# Mutating a nanobody against a condensin complex subunit

The target is a condensin complex subunit from Mortierellaceae, possibly a single domain of it.

Target sequence: MAVSFNNLIDANIAYLYKRLSDSDTAVKKNTLMVLIHLILNDMVKVKGQLGEMAVRLVDEDTRISDLARLFFTELTSKDNAVYNNIPDIINHMSNTPIDEDSYRKIMRFLFELIKEKNMESMTEKLCQRFKNTDEPRGWSDIAFCLSILPFKTEKSFKKLLEGFPNYQDKVHEEQVLKYLSDIIAKPEMKLVIDEFENKLKESKFKGG

Starting nanobody, numbered sequentially along the chain: EVQLVESGGGLVQAGGSLRLSCVASGINISDRFMAWYRQPPGNERDWVATILRSSALYADSVKGRFTVSRDNAKNTLYLQMNSLEPEDTATYYCWDDWHEIWGQGTLVTVSS

In silico complex, binder last:
Amino acid sequence: MAVSFNNLIDANIAYLYKRLSDSDTAVKKNTLMVLIHLILNDMVKVKGQLGEMAVRLVDEDTRISDLARLFFTELTSKDNAVYNNIPDIINHMSNTPIDEDSYRKIMRFLFELIKEKNMESMTEKLCQRFKNTDEPRGWSDIAFCLSILPFKTEKSFKKLLEGFPNYQDKVHEEQVLKYLSDIIAKPEMKLVIDEFENKLKESKFKGG
Amino acid sequence: EVQLVESGGGLVQAGGSLRLSCVASGINISDRFMAWYRQPPGNERDWVATILRSSALYADSVKGRFTVSRDNAKNTLYLQMNSLEPEDTATYYCWDDWHEIWGQGTLVTVSS
């Protein structure tokens, strides 16, 4: 019974996620409200489709973007869902034709919902993602995500340094270097910051 | 069959406080998008706040002064209005976005 119920919901939920992109604003709004109801009442399992919901954060209709904000805020107040689904959300954004400004607005909002205790793991995940990204826009997007993390602890900075092999060959890109340099404007860990700054300078000169 | 009944409006001096209530019947507000709107005299209805479970959004004009909440046991939505200003004078309406229904409204008058 439980397996059969999940299969039925999975087949119908994919159809609903497609309606989030409908040209009719009423269809988008009603679809969003149905999905929020199903997810928050534990009637469906989230299986990598939170990216479609995240795109609604920058919907042209302010009613839809407000509903999306309420959804993610409520989802996070109950558990750590944004953090747990960040890789899937980023994968969706990489496969969706979304402009830079919209990407940054979405990620700024979502990262405000991520708890301090998850910053080390988030830093590690983002650094590793450079290896699976082949274009300068993708590198810039990852560097941006790193730059908006708070980096309040030495452990968080050390995770960034440990990740250096993943992005050392990409710091020659102006936007990547810019975002990573924004991190060193955070004064909490001077000694770790000095080491990071030196590695950035070395890689810029070795560029390629 | 679905009804929203607002109450708690009245006359209050600037700087004062009021708490509005919206009692729902025929629906369970605990899993709904519920909202407050207001209609100033001679103007269109303006959005005030929306609540989903424990999370809420507010119009810029009321942020920090108004708080929306609910009591699921009483099936009642509340709007706590503090630091009231004459510009808050309006008929306040409760809204259920799912059924697209309004309550009858409750008048708030803020005197200077």

Every structure and binding outcome described here is computed, and none is measured.

1. The first round makes four mutations in the binder's CDR2: R53G, S55A, A56L and L57T. R53 hydrogen-bonds to the target's N41 and L40 backbone, and S55 to its E74, while A56 grazes target L70 and L57 rests against D66 and L70. Predicted binding is sharply reduced, and no reliable pose emerges. Losing two hydrogen-bonding side chains is a plausible cause, though the mutations cannot be separated.

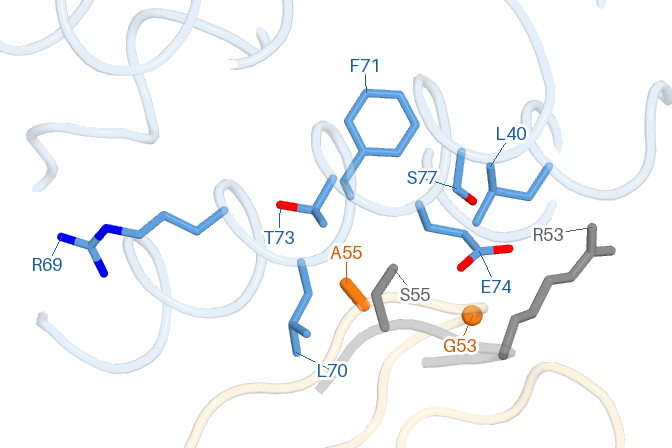
Binder S55A and R53G overlaid on the earlier pose near target L40, T73 and E74, with old side chains gray, new ones orange and target residues blue. Only one of the repeated predictions is pictured each time, with dashes for its possible hydrogen bonds; some don't hold up in repeat predictions, and the text doesn't count them.

2. R53M and L57Q in CDR2 are combined with D97T and E100V in CDR3. Of the CDR3 residues, D97 forms salt bridges with the target's K29 and R63, and E100 just reaches K29. The set is predicted to be very harmful, leaving the nanobody without a settled position. Removing two acids near basic target residues may contribute, as may losing the hydrogen bonds of R53.

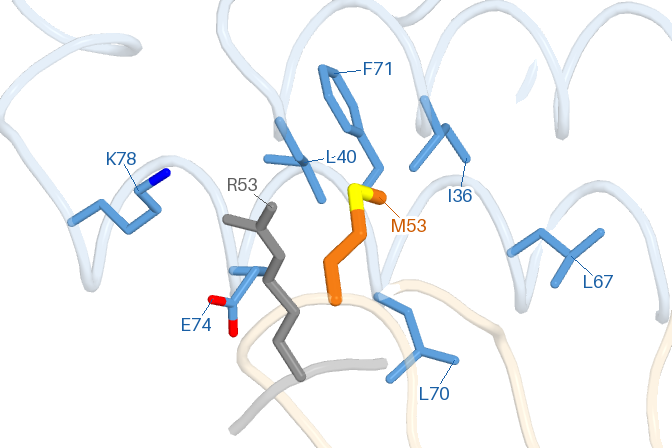
Binder R53M overlaid on the earlier pose, near target L40, E74 and K78.

3. L52F enlarges a CDR2 leucine that lies against the target's L40 and L70. The modelled interface improves, and this variant becomes the working design. The phenylalanine keeps both contacts and adds target I36 and H37, suggesting that its ring covers more of this largely hydrophobic helical surface. Elsewhere, binder D31 gains a backbone hydrogen bond to target N41 and binder W47 meets target R63, while binder T50 leaves target L70.

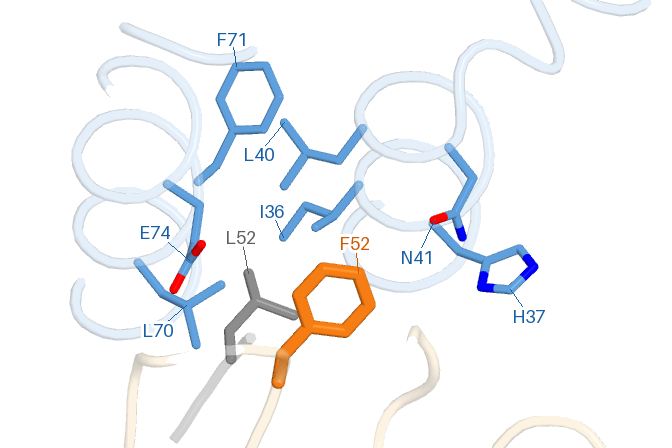
Binder L52F among target I36, H37, L40 and L70.

4. D97E lengthens a CDR3 acid whose only steady contact in the working design is the target's M33. The mutation is predicted to be harmless but brings no gain, and it is not kept. Glutamate also touches only M33, so its extra reach apparently finds no partner in this pose.

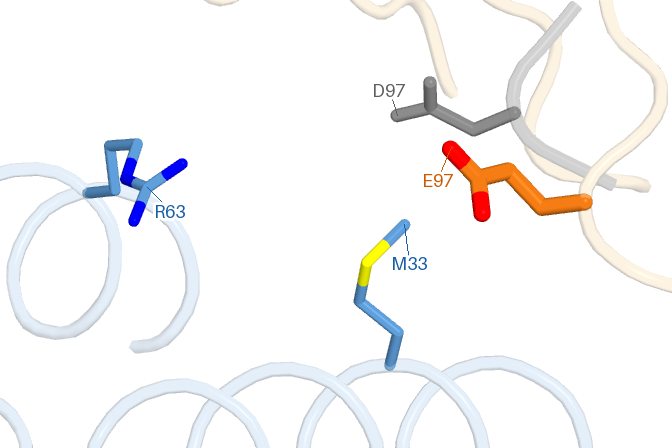
Binder D97E beside target M33 and R63.

5. This round pairs N28D and M34I in CDR1 with the reversion F52L and, again, D97E. Binder N28 and M34 have no lasting target contact, F52 covers target I36, H37, L40 and L70, and D97 touches target M33. Predicted binding is improved, and all four mutations pass into the working design. The pose shifts, L52 returns to target L40 and L70, and E97 forms a salt bridge and a backbone hydrogen bond with target K29. That pairing may help, but D97E made no difference alone, and no single mutation can be credited. Binder D28 and I34 still lack steady contacts, so any effect of theirs is presumably indirect.

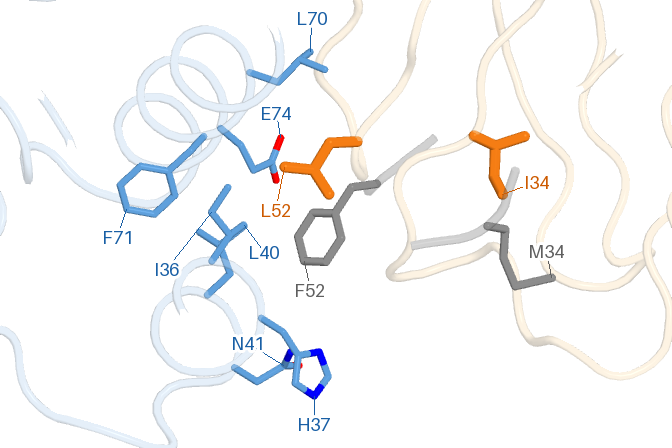
Binder F52L and M34I, with target I36, H37, L40 and L70.

6. S55R replaces a CDR2 serine that sits against the target's T73 and hydrogen-bonds to E74 through both backbone and side chain. The modelled interface deteriorates severely, with no dependable pose. Although arginine complements the charge of E74, it is probably too large for such a close approach.

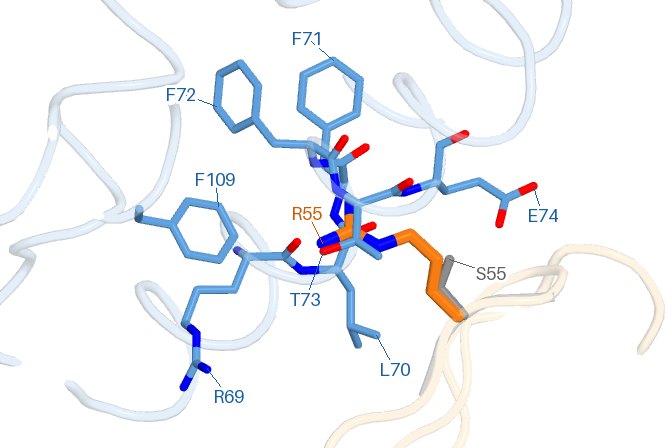
Binder S55R overlaid on the earlier pose, near target L70, T73 and E74.

7. R32K and F33Y in CDR1 accompany S55N and A56P in CDR2. Binder R32 has no stable contact, F33 nestles among target M33, I36, L67 and L70, S55 bonds to target E74, and A56 brushes target L70. Together they are predicted to be very harmful, and the complex cannot be placed with confidence. A hydroxyl in a hydrophobic patch, a larger residue at 55 and a proline constraining the loop are all possible causes.

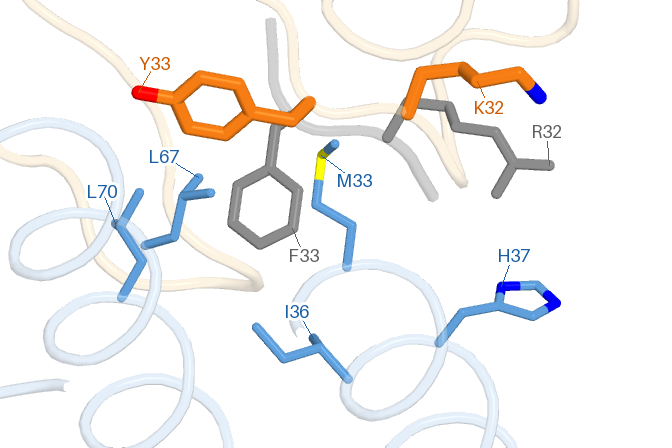
Binder F33Y and R32K overlaid on the earlier pose, with target M33, I36, L67 and L70.

8. R53W changes only the CDR2 arginine, which lies along the target's L40 and E74 and hydrogen-bonds to N41 and the L40 backbone, close to the like-charged K78. Predicted binding is greatly reduced. Tryptophan touches L40, N41 and E74 but makes neither hydrogen bond, and binder E97 loses its backbone bond to target K29. The arginine's polar contacts seem to outweigh any repulsion from K78.

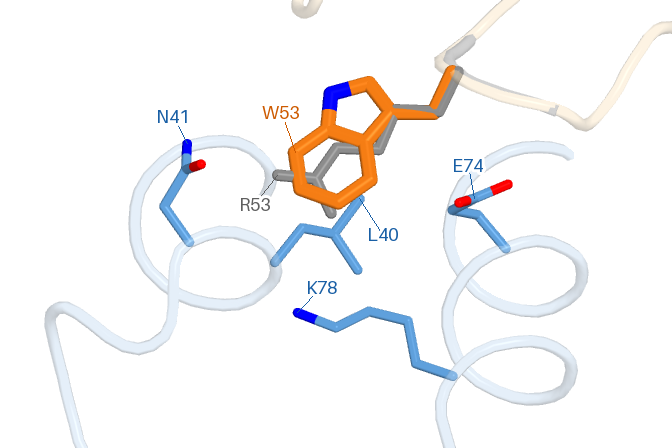
Binder R53W among target L40, N41, E74 and K78.

9. The mutations D31N, S54K, L57I and E97D span all three binder loops. D31 hydrogen-bonds to the target's H37 and N41, and S54 to its E74; L57 lies on target D66, R69 and L70, and E97 pairs with target K29. The modelled interface deteriorates badly, yielding no trustworthy pose. Lysine may crowd the E74 site and aspartate may fall short of K29, but neither effect is isolated.

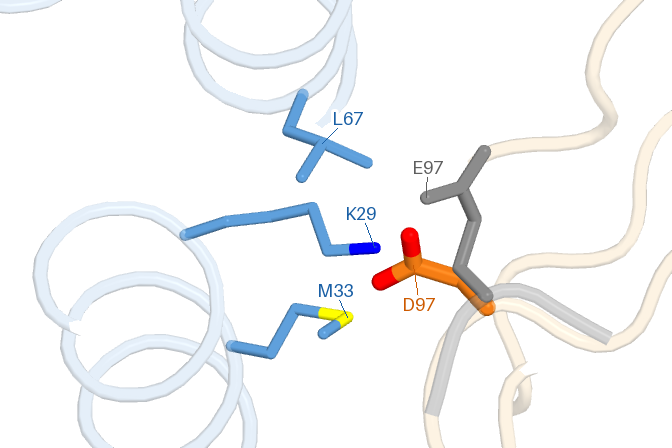
Binder E97D overlaid on the earlier pose, near target K29, M33 and L67.

10. R53P, S54P, S55G and L57I rewrite the CDR2 stretch that contacts the target's L40, N41, L70 and E74. A steep fall in predicted binding follows, and no convincing pose is found. Proline has no backbone NH to donate, and three hydrogen-bonding side chains disappear at once, so the loop probably loses both its shape and its polar partners.

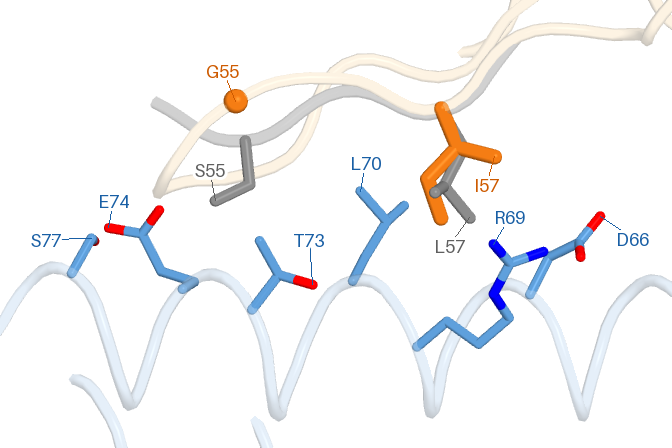
Binder L57I and S55G overlaid on the earlier pose, near target D66, R69, L70 and E74.

11. L52K puts lysine where the binder's leucine meets the target's L40 and L70. This is predicted to be highly harmful, and the binding position becomes uncertain. The likely cost is burying a charge against a surface that accommodates leucine or phenylalanine.

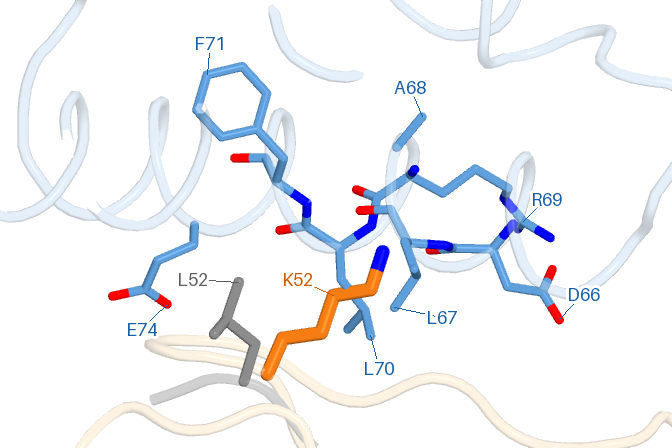
Binder L52K overlaid on the earlier pose, near target L67, L70 and E74.

12. A56G removes a CDR2 methyl group that only skims the target's L70. The modelled interface deteriorates drastically, and no clear pose remains. So slight a contact does not explain the result; glycine may instead loosen the loop that presents binder residues 53 to 55.

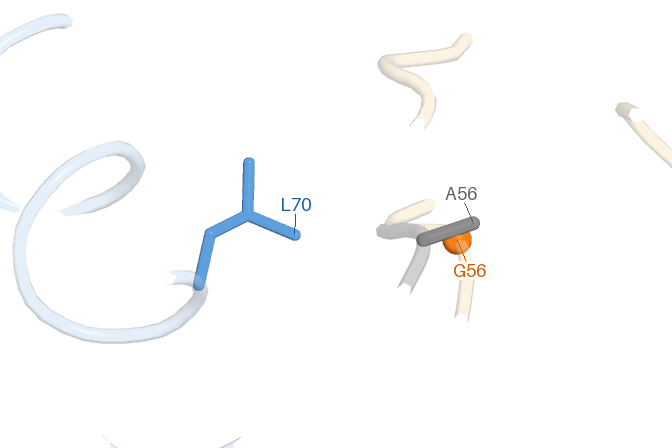
Binder A56G overlaid on the earlier pose, beside target L70.

13. D31I exchanges the CDR1 aspartate, which hydrogen-bonds to the target's H37 and N41, for a hydrophobic residue. Predicted binding is much reduced. Isoleucine rests on H37 but forms neither bond, and binder F33 loses touch with target L70. This part of the target appears to need a polar partner.

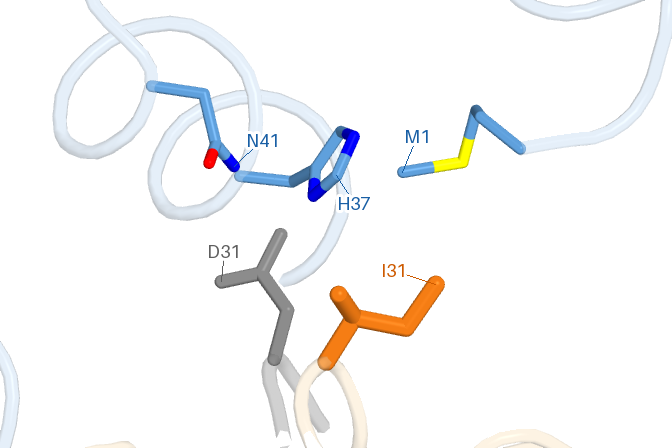
Binder D31I beside target H37 and N41.

14. R53I, S54L and A56G in CDR2 come with E100D in CDR3. R53 and S54 bond to the target's L40, N41 and E74 between them, A56 lies at the edge of target L70, and E100 now has a salt bridge to target K29. The combination is predicted to be strongly harmful and gives no credible pose. A56G does comparable damage alone, so little can be concluded about the other three.

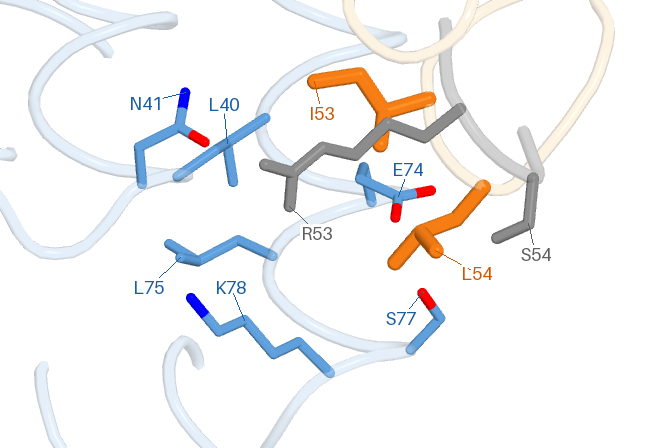
Binder R53I and S54L overlaid on the earlier pose, near target L40, N41, E74 and K78.

15. L52I swaps the binder leucine on the target's L40 and L70 for its isomer. Predicted binding is heavily reduced, with no well-defined pose. Hydrophobicity alone is evidently insufficient. Unlike leucine and phenylalanine, isoleucine branches next to the backbone, which may disturb the packing or the loop.

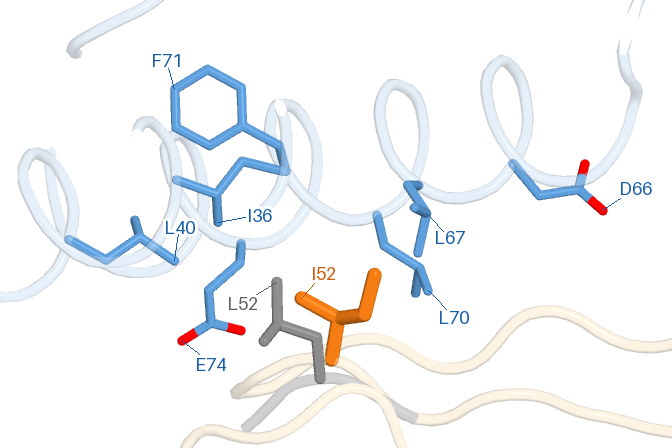
Binder L52I overlaid on the earlier pose, near target I36, L40 and L70.

16. F33E in CDR1 joins L52M, R53H and L57M in CDR2. Binder F33, L52 and L57 all converge on the target's L70, while R53 bonds to its L40 and N41. The modelled interface deteriorates markedly, and the nanobody finds no assured placement. A charge in place of the F33 ring is a likely liability, though the other mutations may share the responsibility.

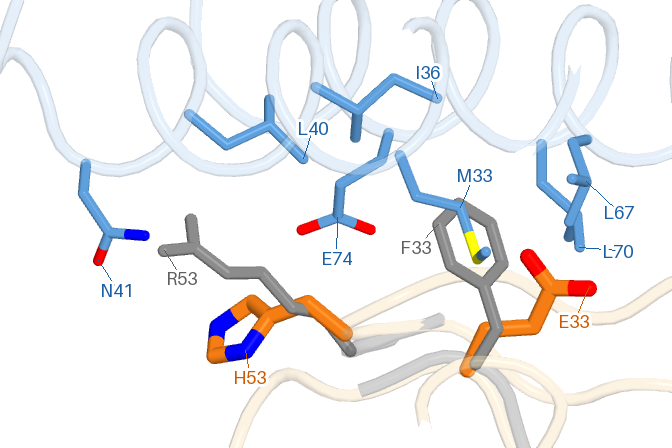
Binder R53H and F33E overlaid on the earlier pose, near target M33, I36, L40, N41 and L70.

The best design overall comes from round 5 and differs from the start by N28D, M34I and D97E. Its predicted binding is greatly improved over the start, although confidence in the modelled interface is only moderate.

Final sequence: EVQLVESGGGLVQAGGSLRLSCVASGIDISDRFIAWYRQPPGNERDWVATILRSSALYADSVKGRFTVSRDNAKNTLYLQMNSLEPEDTATYYCWDEWHEIWGQGTLVTVSS

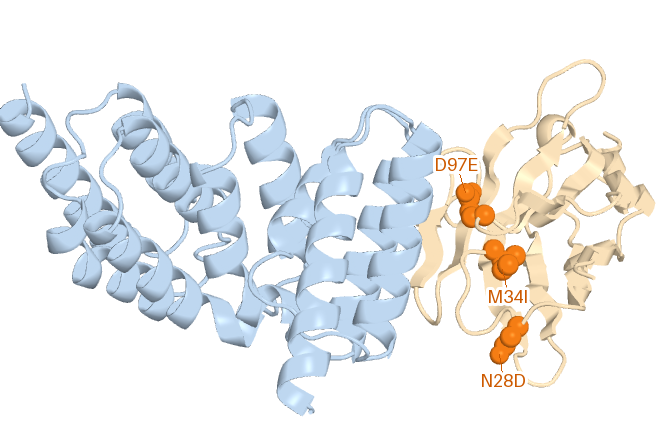
The final complex, with the target pale blue, the binder pale orange and side chains that differ from the start as orange spheres.

Against this target, the predictions favor a hydrophobic center bordered by hydrogen bonds. Binder F33, L52 and L57 cover the helical face around target L70, and binder W98 lies on target N30, M33 and V34. Position 52 suits leucine or phenylalanine, but not lysine or isoleucine. At the border, the models favor binder D31 for target H37 and N41, binder R53 for target N41 and the L40 backbone, and small serines at 54 and 55 for target E74. Binder glutamates at 97 and 100 pair with target K29, although the evidence for them, as for F33, S54 and L57, rests on contacts and combined mutations, and W98 is never varied. The predictions argue against trading polar contacts at 31 or 53 for hydrophobic bulk, against a large side chain at 55, and against glycine at 56.